Client: A proline in one of the target's loops stands out at this site, with its side chain closed onto its own backbone. What surrounds it?

Consultant: It belongs to 5-carboxymethyl-2-hydroxymuconate delta-isomerase from Rhodobacterales, possibly just one domain of it. The site spans two glycine-containing loops and neighbouring helices. All structures here are computed, and every binding verdict rests on their modelled interfaces, with nothing measured.

Client: The target sequence is: MPHFIVEYSADVTTHHDMKNLCQALFDSAKESGAFPDTNAIKVRATPATHWVLGHGDSGFVHVTIRLLAGRDSATQALVTQTALKTLKAHLPLVGSLSVDIKDINPATYAKHTR

The starting antibody Fv is: VH: DVQLQESGPGLVKPSQSLSLTCSVTGYSITNITFWNWIRQFPGNKLEWMGYILTDFPPSYNPSLKNRVSITRDTSKNQFFLKLNSVTAEDTARYYCTRRAGDLQYWGQGTLVTVSA VL: DIVMTQSQKFMSTSVGDRVSITCKASQNIYSNLAWYQQKPGQSPKLLIYSASYRFTGVPDRFTGSGSGTDFTLTINNMKSEDLADYFCQQASKAPYTFGAGTKLELK

Predicted complex (target, then binder):
């Protein structure tokens, strides 16, 4: 059930393939062993059409990972570091790369899969 | 396949330090995963001792009262356990493991006896 | 520390039986639980991870169930090769503690 939500400054696509990045994020998450049901992993990327960055940055990519609560900070760090490694490998010209986790409350989460 | 192999002295005197090496083949120790030490006492009780995770400080079981350190050498694809001030209660079979979430791959284990 | 309790130290069983081994956590560990099988002279062998997922190569007669604090390993159609010690381990919060184990024996 994890969602990888990639937000990026629109200029990133000048030199980088965001569909290929989404596939790489999916593959690295699958291989990490941190997600028991790999068929539930969902990755998407959305451009920011307006942005302002600090001095010297040449674009940004930020990944928010939404996953059910219950993992300790050590396991969350494994997840974010795995994703960040993938970003570094695929986005060498992007100045700001970041990843965080936002837990999903199991008591309020609803899902249907056909 | 990933293989983990423990090595080190099988006999250690009380008050000395226990030092073990885990040699890893088929998988790079620089990959982002948990590199653990776990021991099993006579009577089969299992105890997690600690791990090292890439780019993070090691994490240790508080029961070891700061006697433990875990380090790695990426050039040799190895990680290490050091346990200071050992007593007979530290006699156990010591395993190195690789853990990703709940997935865990175990070495063969090496018996360490603490005796005068 | 999260205490993992396996209330049955020994369980007597027969070939063909359905066997259930329980493990209780002292606090909510969600589904962060693994089950291990250990035979004499061998290292622990992973059977079930994340409470209910079989590790590669584990026969489908082994099933894991439960979440929160109460967990069960079930062996359907028990075979003589399944006689071993069984341990649970939580992976929710360090220190990552184990149950004391349950030994399966023949009646």

With each chain numbered sequentially, how do they meet?

Consultant: VH Ile32, Phe34 and Phe56 cover the target helix running from Ala74 to Lys85. VL Tyr49, Ser50 and Tyr53 gather around the target's Pro36, while other VL residues meet its loop from Ala69 to Asp72. This design begins as the current lead.

Client: What does VL Y53L/S92V do?

Consultant: It gives a large predicted loss. In CDR-L2, Tyr53 lies against the target's Pro36 and Asp37, and in CDR-L3, Ser92 hydrogen-bonds to the target's Gly70 backbone. Leucine lacks the flat ring and valine the hydroxyl. The variant has no reliable placement on the target, and either substitution could be responsible.

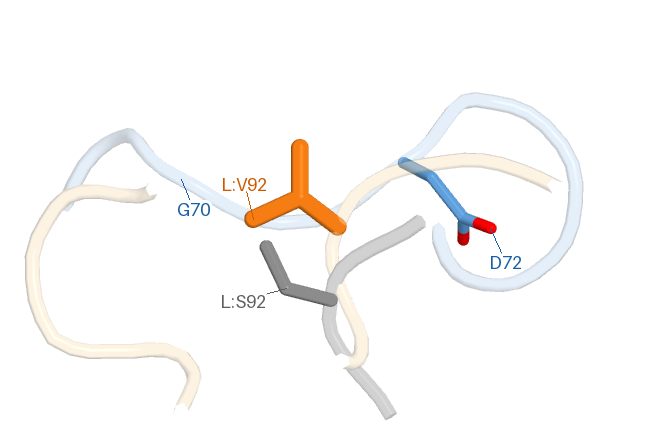
VL S92V beside target Gly70 and Asp72, with the old side chain gray, the new one orange and target residues blue. The close-ups each come from a single predicted structure, whose polar contacts are dashed; the text counts only contacts that most of the models share.

Client: And VL L33V, in CDR-L1?

Consultant: That is predicted to be harmless, with no real change. Neither leucine nor valine keeps steady contact with the target, which probably explains why the smaller side chain is tolerated. The current lead stays.

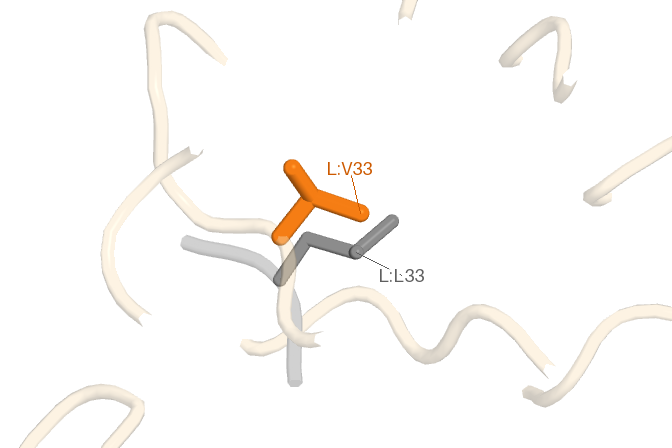
VL L33V, with no target residue near enough to draw.

Client: What about VL A94G/Y96F, both in CDR-L3?

Consultant: This variant is expected to be a much weaker binder. Ala94 only grazes the target's Asp72, whereas Tyr96 rests against it and forms a hydrogen bond. Phenylalanine has no hydroxyl to offer that carboxylate, and glycine may loosen the loop. No dependable binding arrangement emerges, and the two effects cannot be separated.

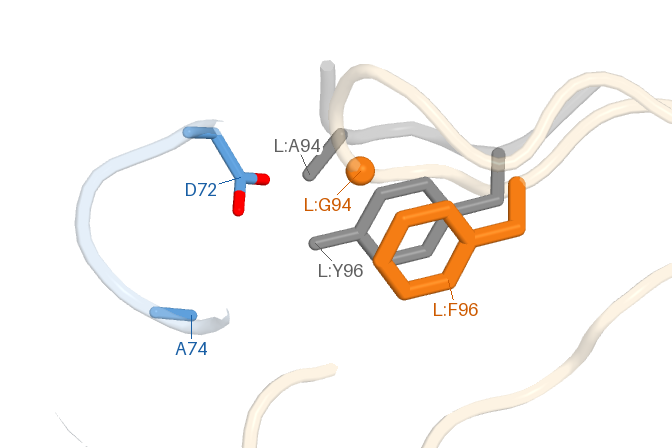
VL A94G/Y96F near target Asp72 and Ala74.

Client: How does VH A100Y fare?

Consultant: It is predicted to be very harmful. Ala100, in CDR-H3, sits against the target's Gly33, and with tyrosine the complex has no trustworthy pose. I infer that a broad, rigid ring fits poorly so close to the target's backbone.

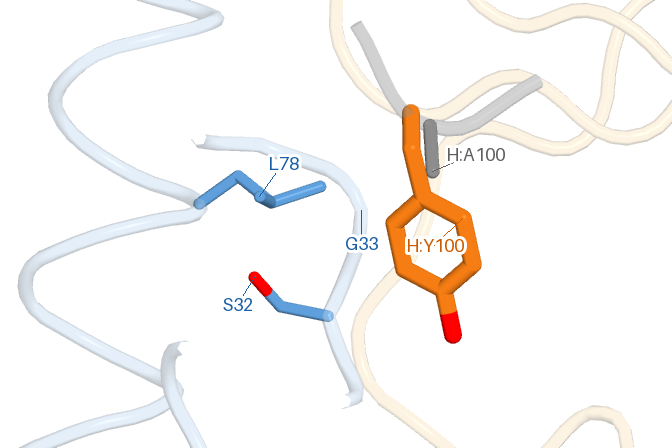
VH A100Y with target Ser32, Gly33 and Leu78.

Client: And VL Y53F/S92I?

Consultant: The result is a large predicted loss. Phenylalanine preserves the ring that meets the target's Pro36, yet the Fv's position becomes uncertain. Like the earlier pair, this one replaces the serine bonded to the target's Gly70 with a branched hydrophobic residue. That makes position 92 a suspect, but both pairs also remove the Tyr53 hydroxyl.

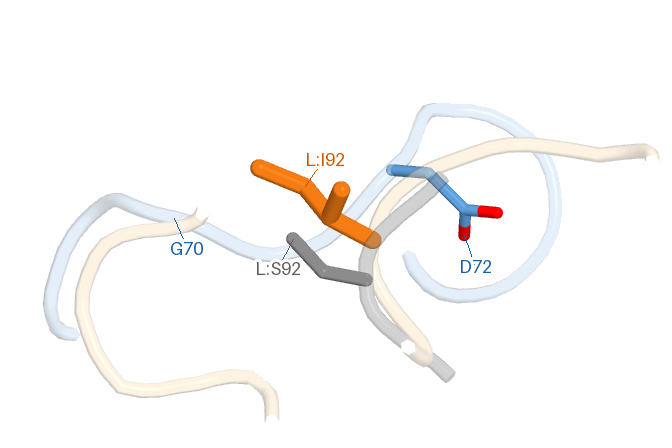
VL S92I near target Gly70 and Asp72.

Client: What happens with VH I32V, in CDR-H1?

Consultant: Predicted binding is essentially unchanged, so the current lead stays. Valine keeps isoleucine's contacts with the target's Leu78, Gln81 and Lys85 and adds Thr82. VH Asn31 gains a hydrogen bond to Lys85, and VH Leu53 reaches Leu78. Either branched side chain seems to suit this helix face.

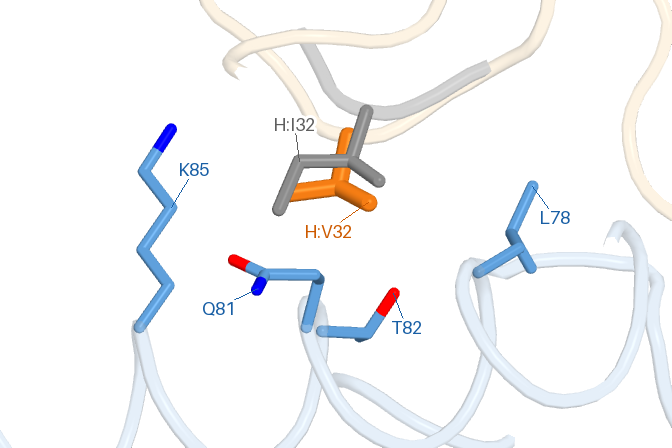
VH I32V against target Leu78, Gln81, Thr82 and Lys85.

Client: What about VH I32V together with VL A91L?

Consultant: That brings a large predicted gain and becomes the current lead. Valine alone is neutral, which points to Leu91 in CDR-L3, at least in this pairing. Its contacts explain little: alanine has no steady partner, and leucine merely brushes the target's Asp72. It may help by supporting the antibody's loops.

Val32 meets the target's Leu78, Gln81 and Thr82, VH Leu53 gains Ala77 and Leu78, and VH Asn31 bonds to Lys85. The hydrogen bond from VL Ser92 to Gly70 disappears, so it is apparently dispensable here.

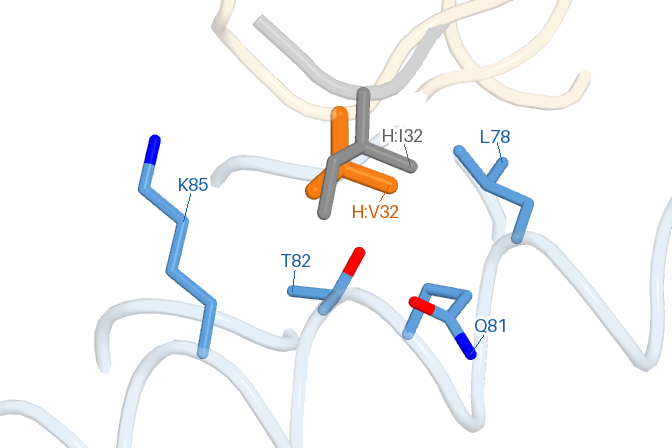
VH I32V alongside target Leu78, Gln81, Thr82 and Lys85.

Client: How does VL N32E compare with that?

Consultant: It is expected to be a weaker binder. Asn32, in CDR-L1, hydrogen-bonds to the target's Gly70 backbone, while glutamate only leans against that residue. An amide can donate a hydrogen bond and a carboxylate cannot, which may be the cause. VL Ser92 regains its bond to Gly70, but VH Gly101 loses its backbone bond with the target's Ser32.

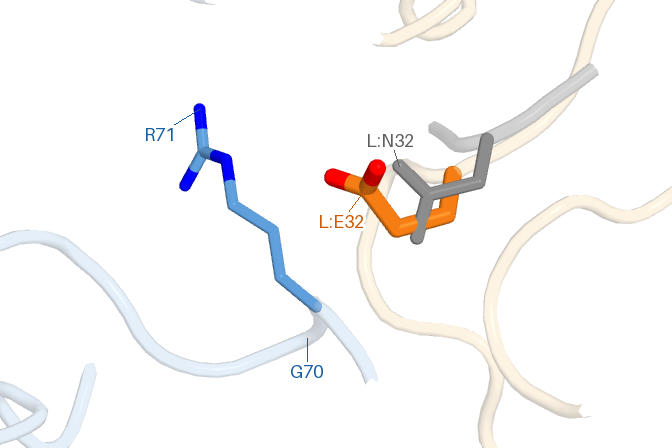
VL N32E beside target Gly70 and Arg71.

Client: And VL Y49L, in the framework?

Consultant: The substitution is predicted to be harmful. Leucine still touches the target's Pro36, but an aromatic face is generally a good partner for a proline ring. Although some contacts appear elsewhere, VH Gly101 and Asp102 lose their backbone bonds with the target's Ser32 and Gly33. Tyrosine may therefore help position that loop against CDR-H3.

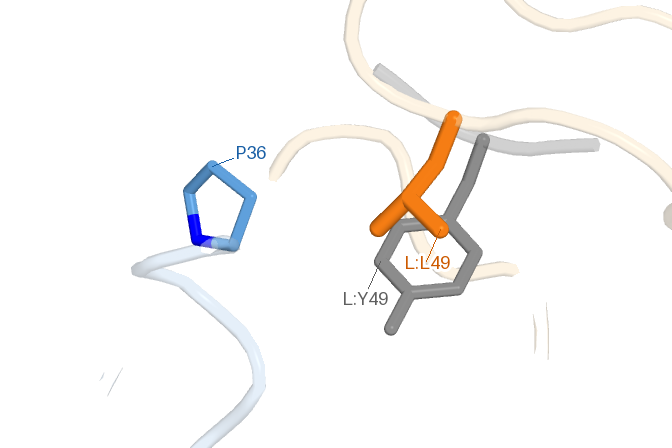
VL Y49L at target Pro36.

Client: What does VL Y53R/A94Q give?

Consultant: It gives a predicted loss. In the current lead, Tyr53 contacts the target's Pro36. Arginine reaches Asp37 too, though without a salt bridge. Gln94 skims the target's Asp72, as alanine does, and also Ala74. These contacts do not explain the decline, and neither substitution can be singled out.

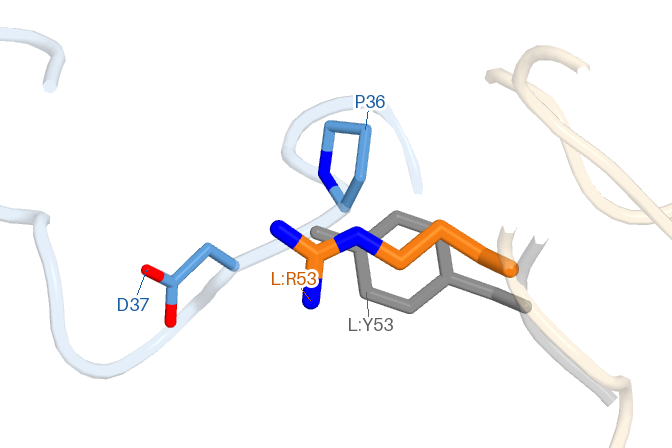
VL Y53R near target Pro36 and Asp37.

Client: And VH N31G, in CDR-H1?

Consultant: This is predicted to be helpful, and it is carried into the current lead. Asparagine hydrogen-bonds to the target's Lys85, which glycine hardly reaches, so direct contacts do not account for the gain. A bond to a flexible lysine may be worth little, and glycine may let the loop settle more comfortably.

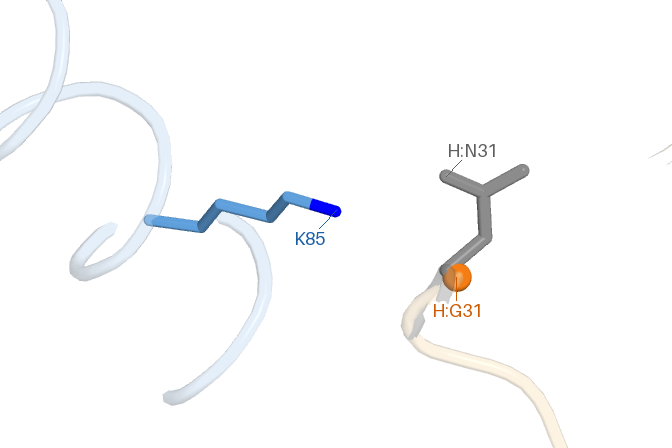
VH N31G beside target Lys85.

Client: What about VH V32F/L53N with VL S92A?

Consultant: A large predicted loss follows. Val32 contacts the target's Leu78, Gln81 and Thr82, and Leu53, in CDR-H2, meets Ala77 and Leu78. Ser92 only grazes Gly70 and Asp72. Phenylalanine may crowd the helix, and asparagine puts a polar group on a greasy patch. With no credible pose and simultaneous substitutions, the cause stays open.

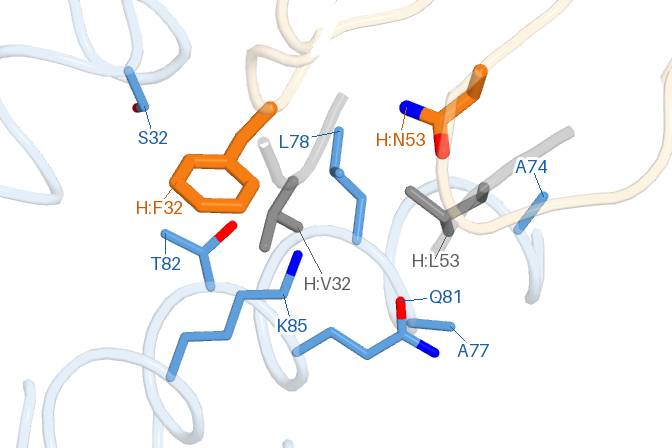
VH V32F/L53N with target residues including Ala77, Leu78, Gln81 and Thr82.

Client: How about VL Y30K/S50K/S92T?

Consultant: Expect a much weaker binder. Lys30, in CDR-L1, keeps tyrosine's contact with the target's Gly70, and Thr92 brushes Asp72 but, unlike serine, not Gly70. Lys50, in CDR-L2, still meets the target's Pro36 but brings a positive charge close to Arg71. Repulsion is plausible, though this variant does not isolate it.

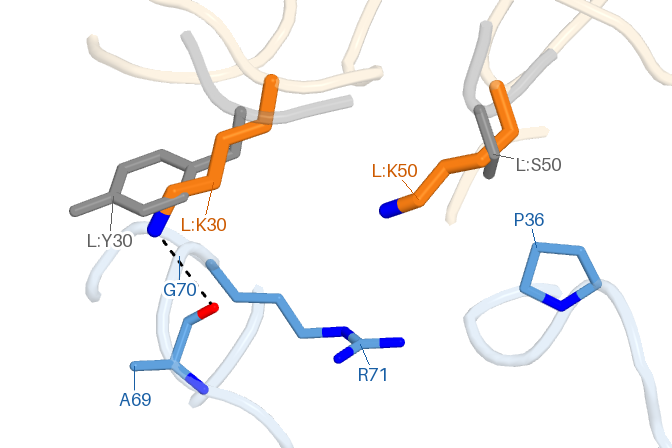
VL Y30K/S50K near target Pro36, Ala69, Gly70 and Arg71.

Client: And VH F34V/D102L with VL S50Y?

Consultant: The combination is predicted to be harmful. Phe34, in CDR-H1, covers the target's Ala74 and Leu78, which valine scarcely reaches. Leu102, in CDR-H3, keeps aspartate's backbone bond with Gly33 and adds contact with Ala34 and Pro36. Tyr50 meets Pro36 as serine does, and VH Arg99 gains a salt bridge to Asp72 and a hydrogen bond to Thr75. Losing the ring on the helix, or the charge at 102, may outweigh these additions.

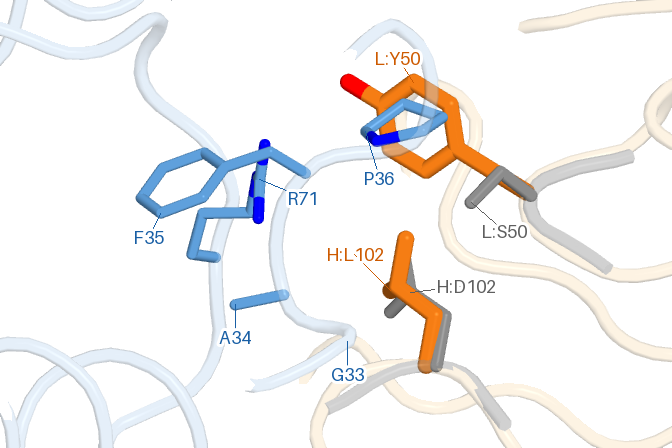
VH D102L and VL S50Y with target residues including Gly33, Ala34, Pro36 and Arg71.

Client: What does VH V32I/T54L/A100Q do?

Consultant: It delivers a large predicted gain and becomes the current lead. The restored Ile32 retains the target's Leu78 and Gln81 and trades Thr82 for Lys85. In CDR-H2, Leu54 rests against Gln81, which threonine only grazes, while VH Leu53 leaves the helix.

Where Ala100 skims the target's Ser32 to Ala34, Gln100 lies against Ser32 and hydrogen-bonds to its backbone. A slender, flexible amide probably fits where tyrosine does not, but the credit belongs to the set.

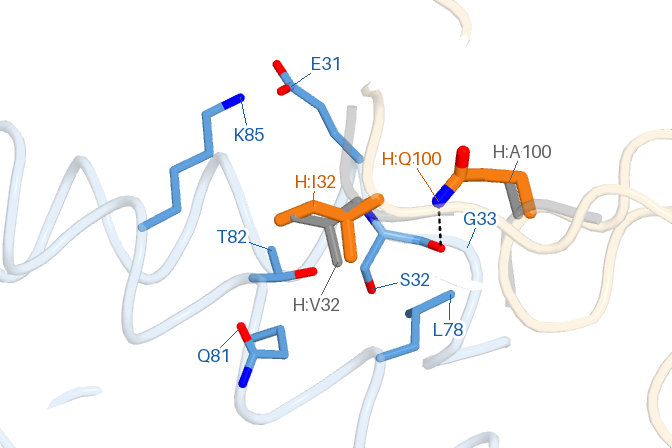
VH V32I/A100Q with target residues including Ser32, Leu78, Gln81 and Lys85.

Client: And VH I32V/Q100N/L103I?

Consultant: This variant is expected to be a far weaker binder. Val32 swaps the target's Lys85 for Thr82, Asn100 keeps the bond to Ser32, and Ile103 grazes Gly33 just as leucine does. The larger changes fall next door: VH Gly101 and Asp102 lose their backbone bonds with the target's Ser32 and Gly33, and Asp102 loses its salt bridge to Arg71. The shorter amide or the altered branching at 103 may displace CDR-H3.

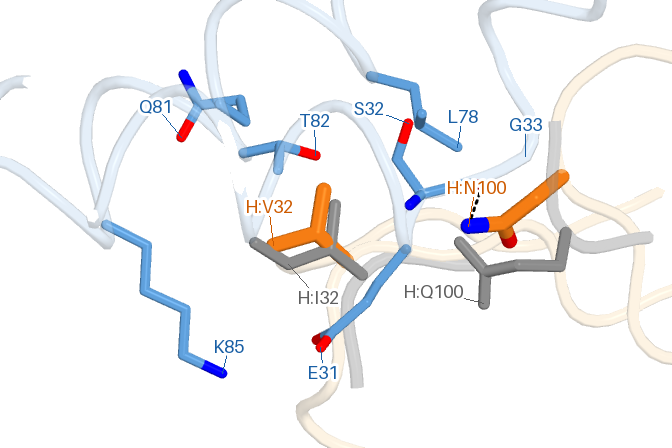
VH I32V/Q100N with target residues including Ser32, Gly33, Leu78 and Thr82.

Client: Which design comes out best overall?

Consultant: The one carrying VH N31G/T54L/A100Q and VL A91L, with VH Ile32 as at the start. It has a confidently modelled interface and a large predicted gain over the starting Fv.

Its sequence is: VH: DVQLQESGPGLVKPSQSLSLTCSVTGYSITGITFWNWIRQFPGNKLEWMGYILLDFPPSYNPSLKNRVSITRDTSKNQFFLKLNSVTAEDTARYYCTRRQGDLQYWGQGTLVTVSA VL: DIVMTQSQKFMSTSVGDRVSITCKASQNIYSNLAWYQQKPGQSPKLLIYSASYRFTGVPDRFTGSGSGTDFTLTINNMKSEDLADYFCQQLSKAPYTFGAGTKLELK

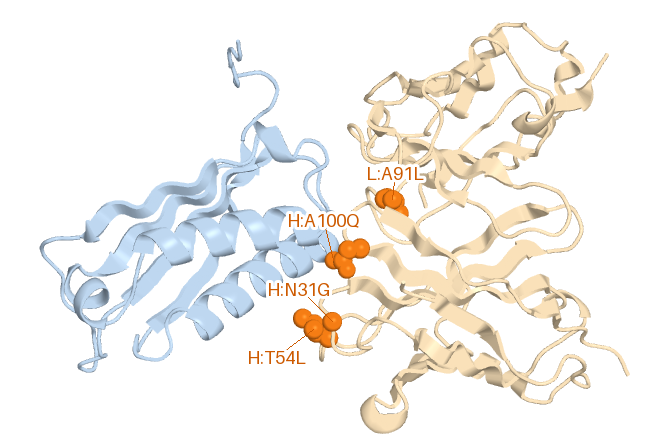
The final complex, with the target pale blue, the binder pale orange and side chains that differ from the start as orange spheres.

Client: So what does this target want from a binder?

Consultant: The predictions favor hydrophobic cover for its helix from Ala74 to Lys85: a branched aliphatic residue at VH 32, leucine at VH 54, and aromatic rings at VH 34, 51 and 56. Around the target's Pro36, they favor VL Tyr49 and Tyr53, with a small serine at VL 50.

For the target's exposed backbone, they favor hydrogen-bond partners: VH Gln100 and the backbones of VH Gly101 and Asp102 for Ser32 and Gly33, and VL Asn32 for Gly70. Asp102 also pairs with the target's Arg71, and VL Tyr96 bonds to its Asp72. VH Gly31 and VL Leu91 are favored despite little direct contact.

They argue against tyrosine at VH 100, glutamate at VL 32 and leucine at VL 49. More tentatively, since the evidence comes from combined substitutions, avoid positive charge near the target's Arg71, branched side chains at VL 92, and changes that pull CDR-H3 away from the target's backbone.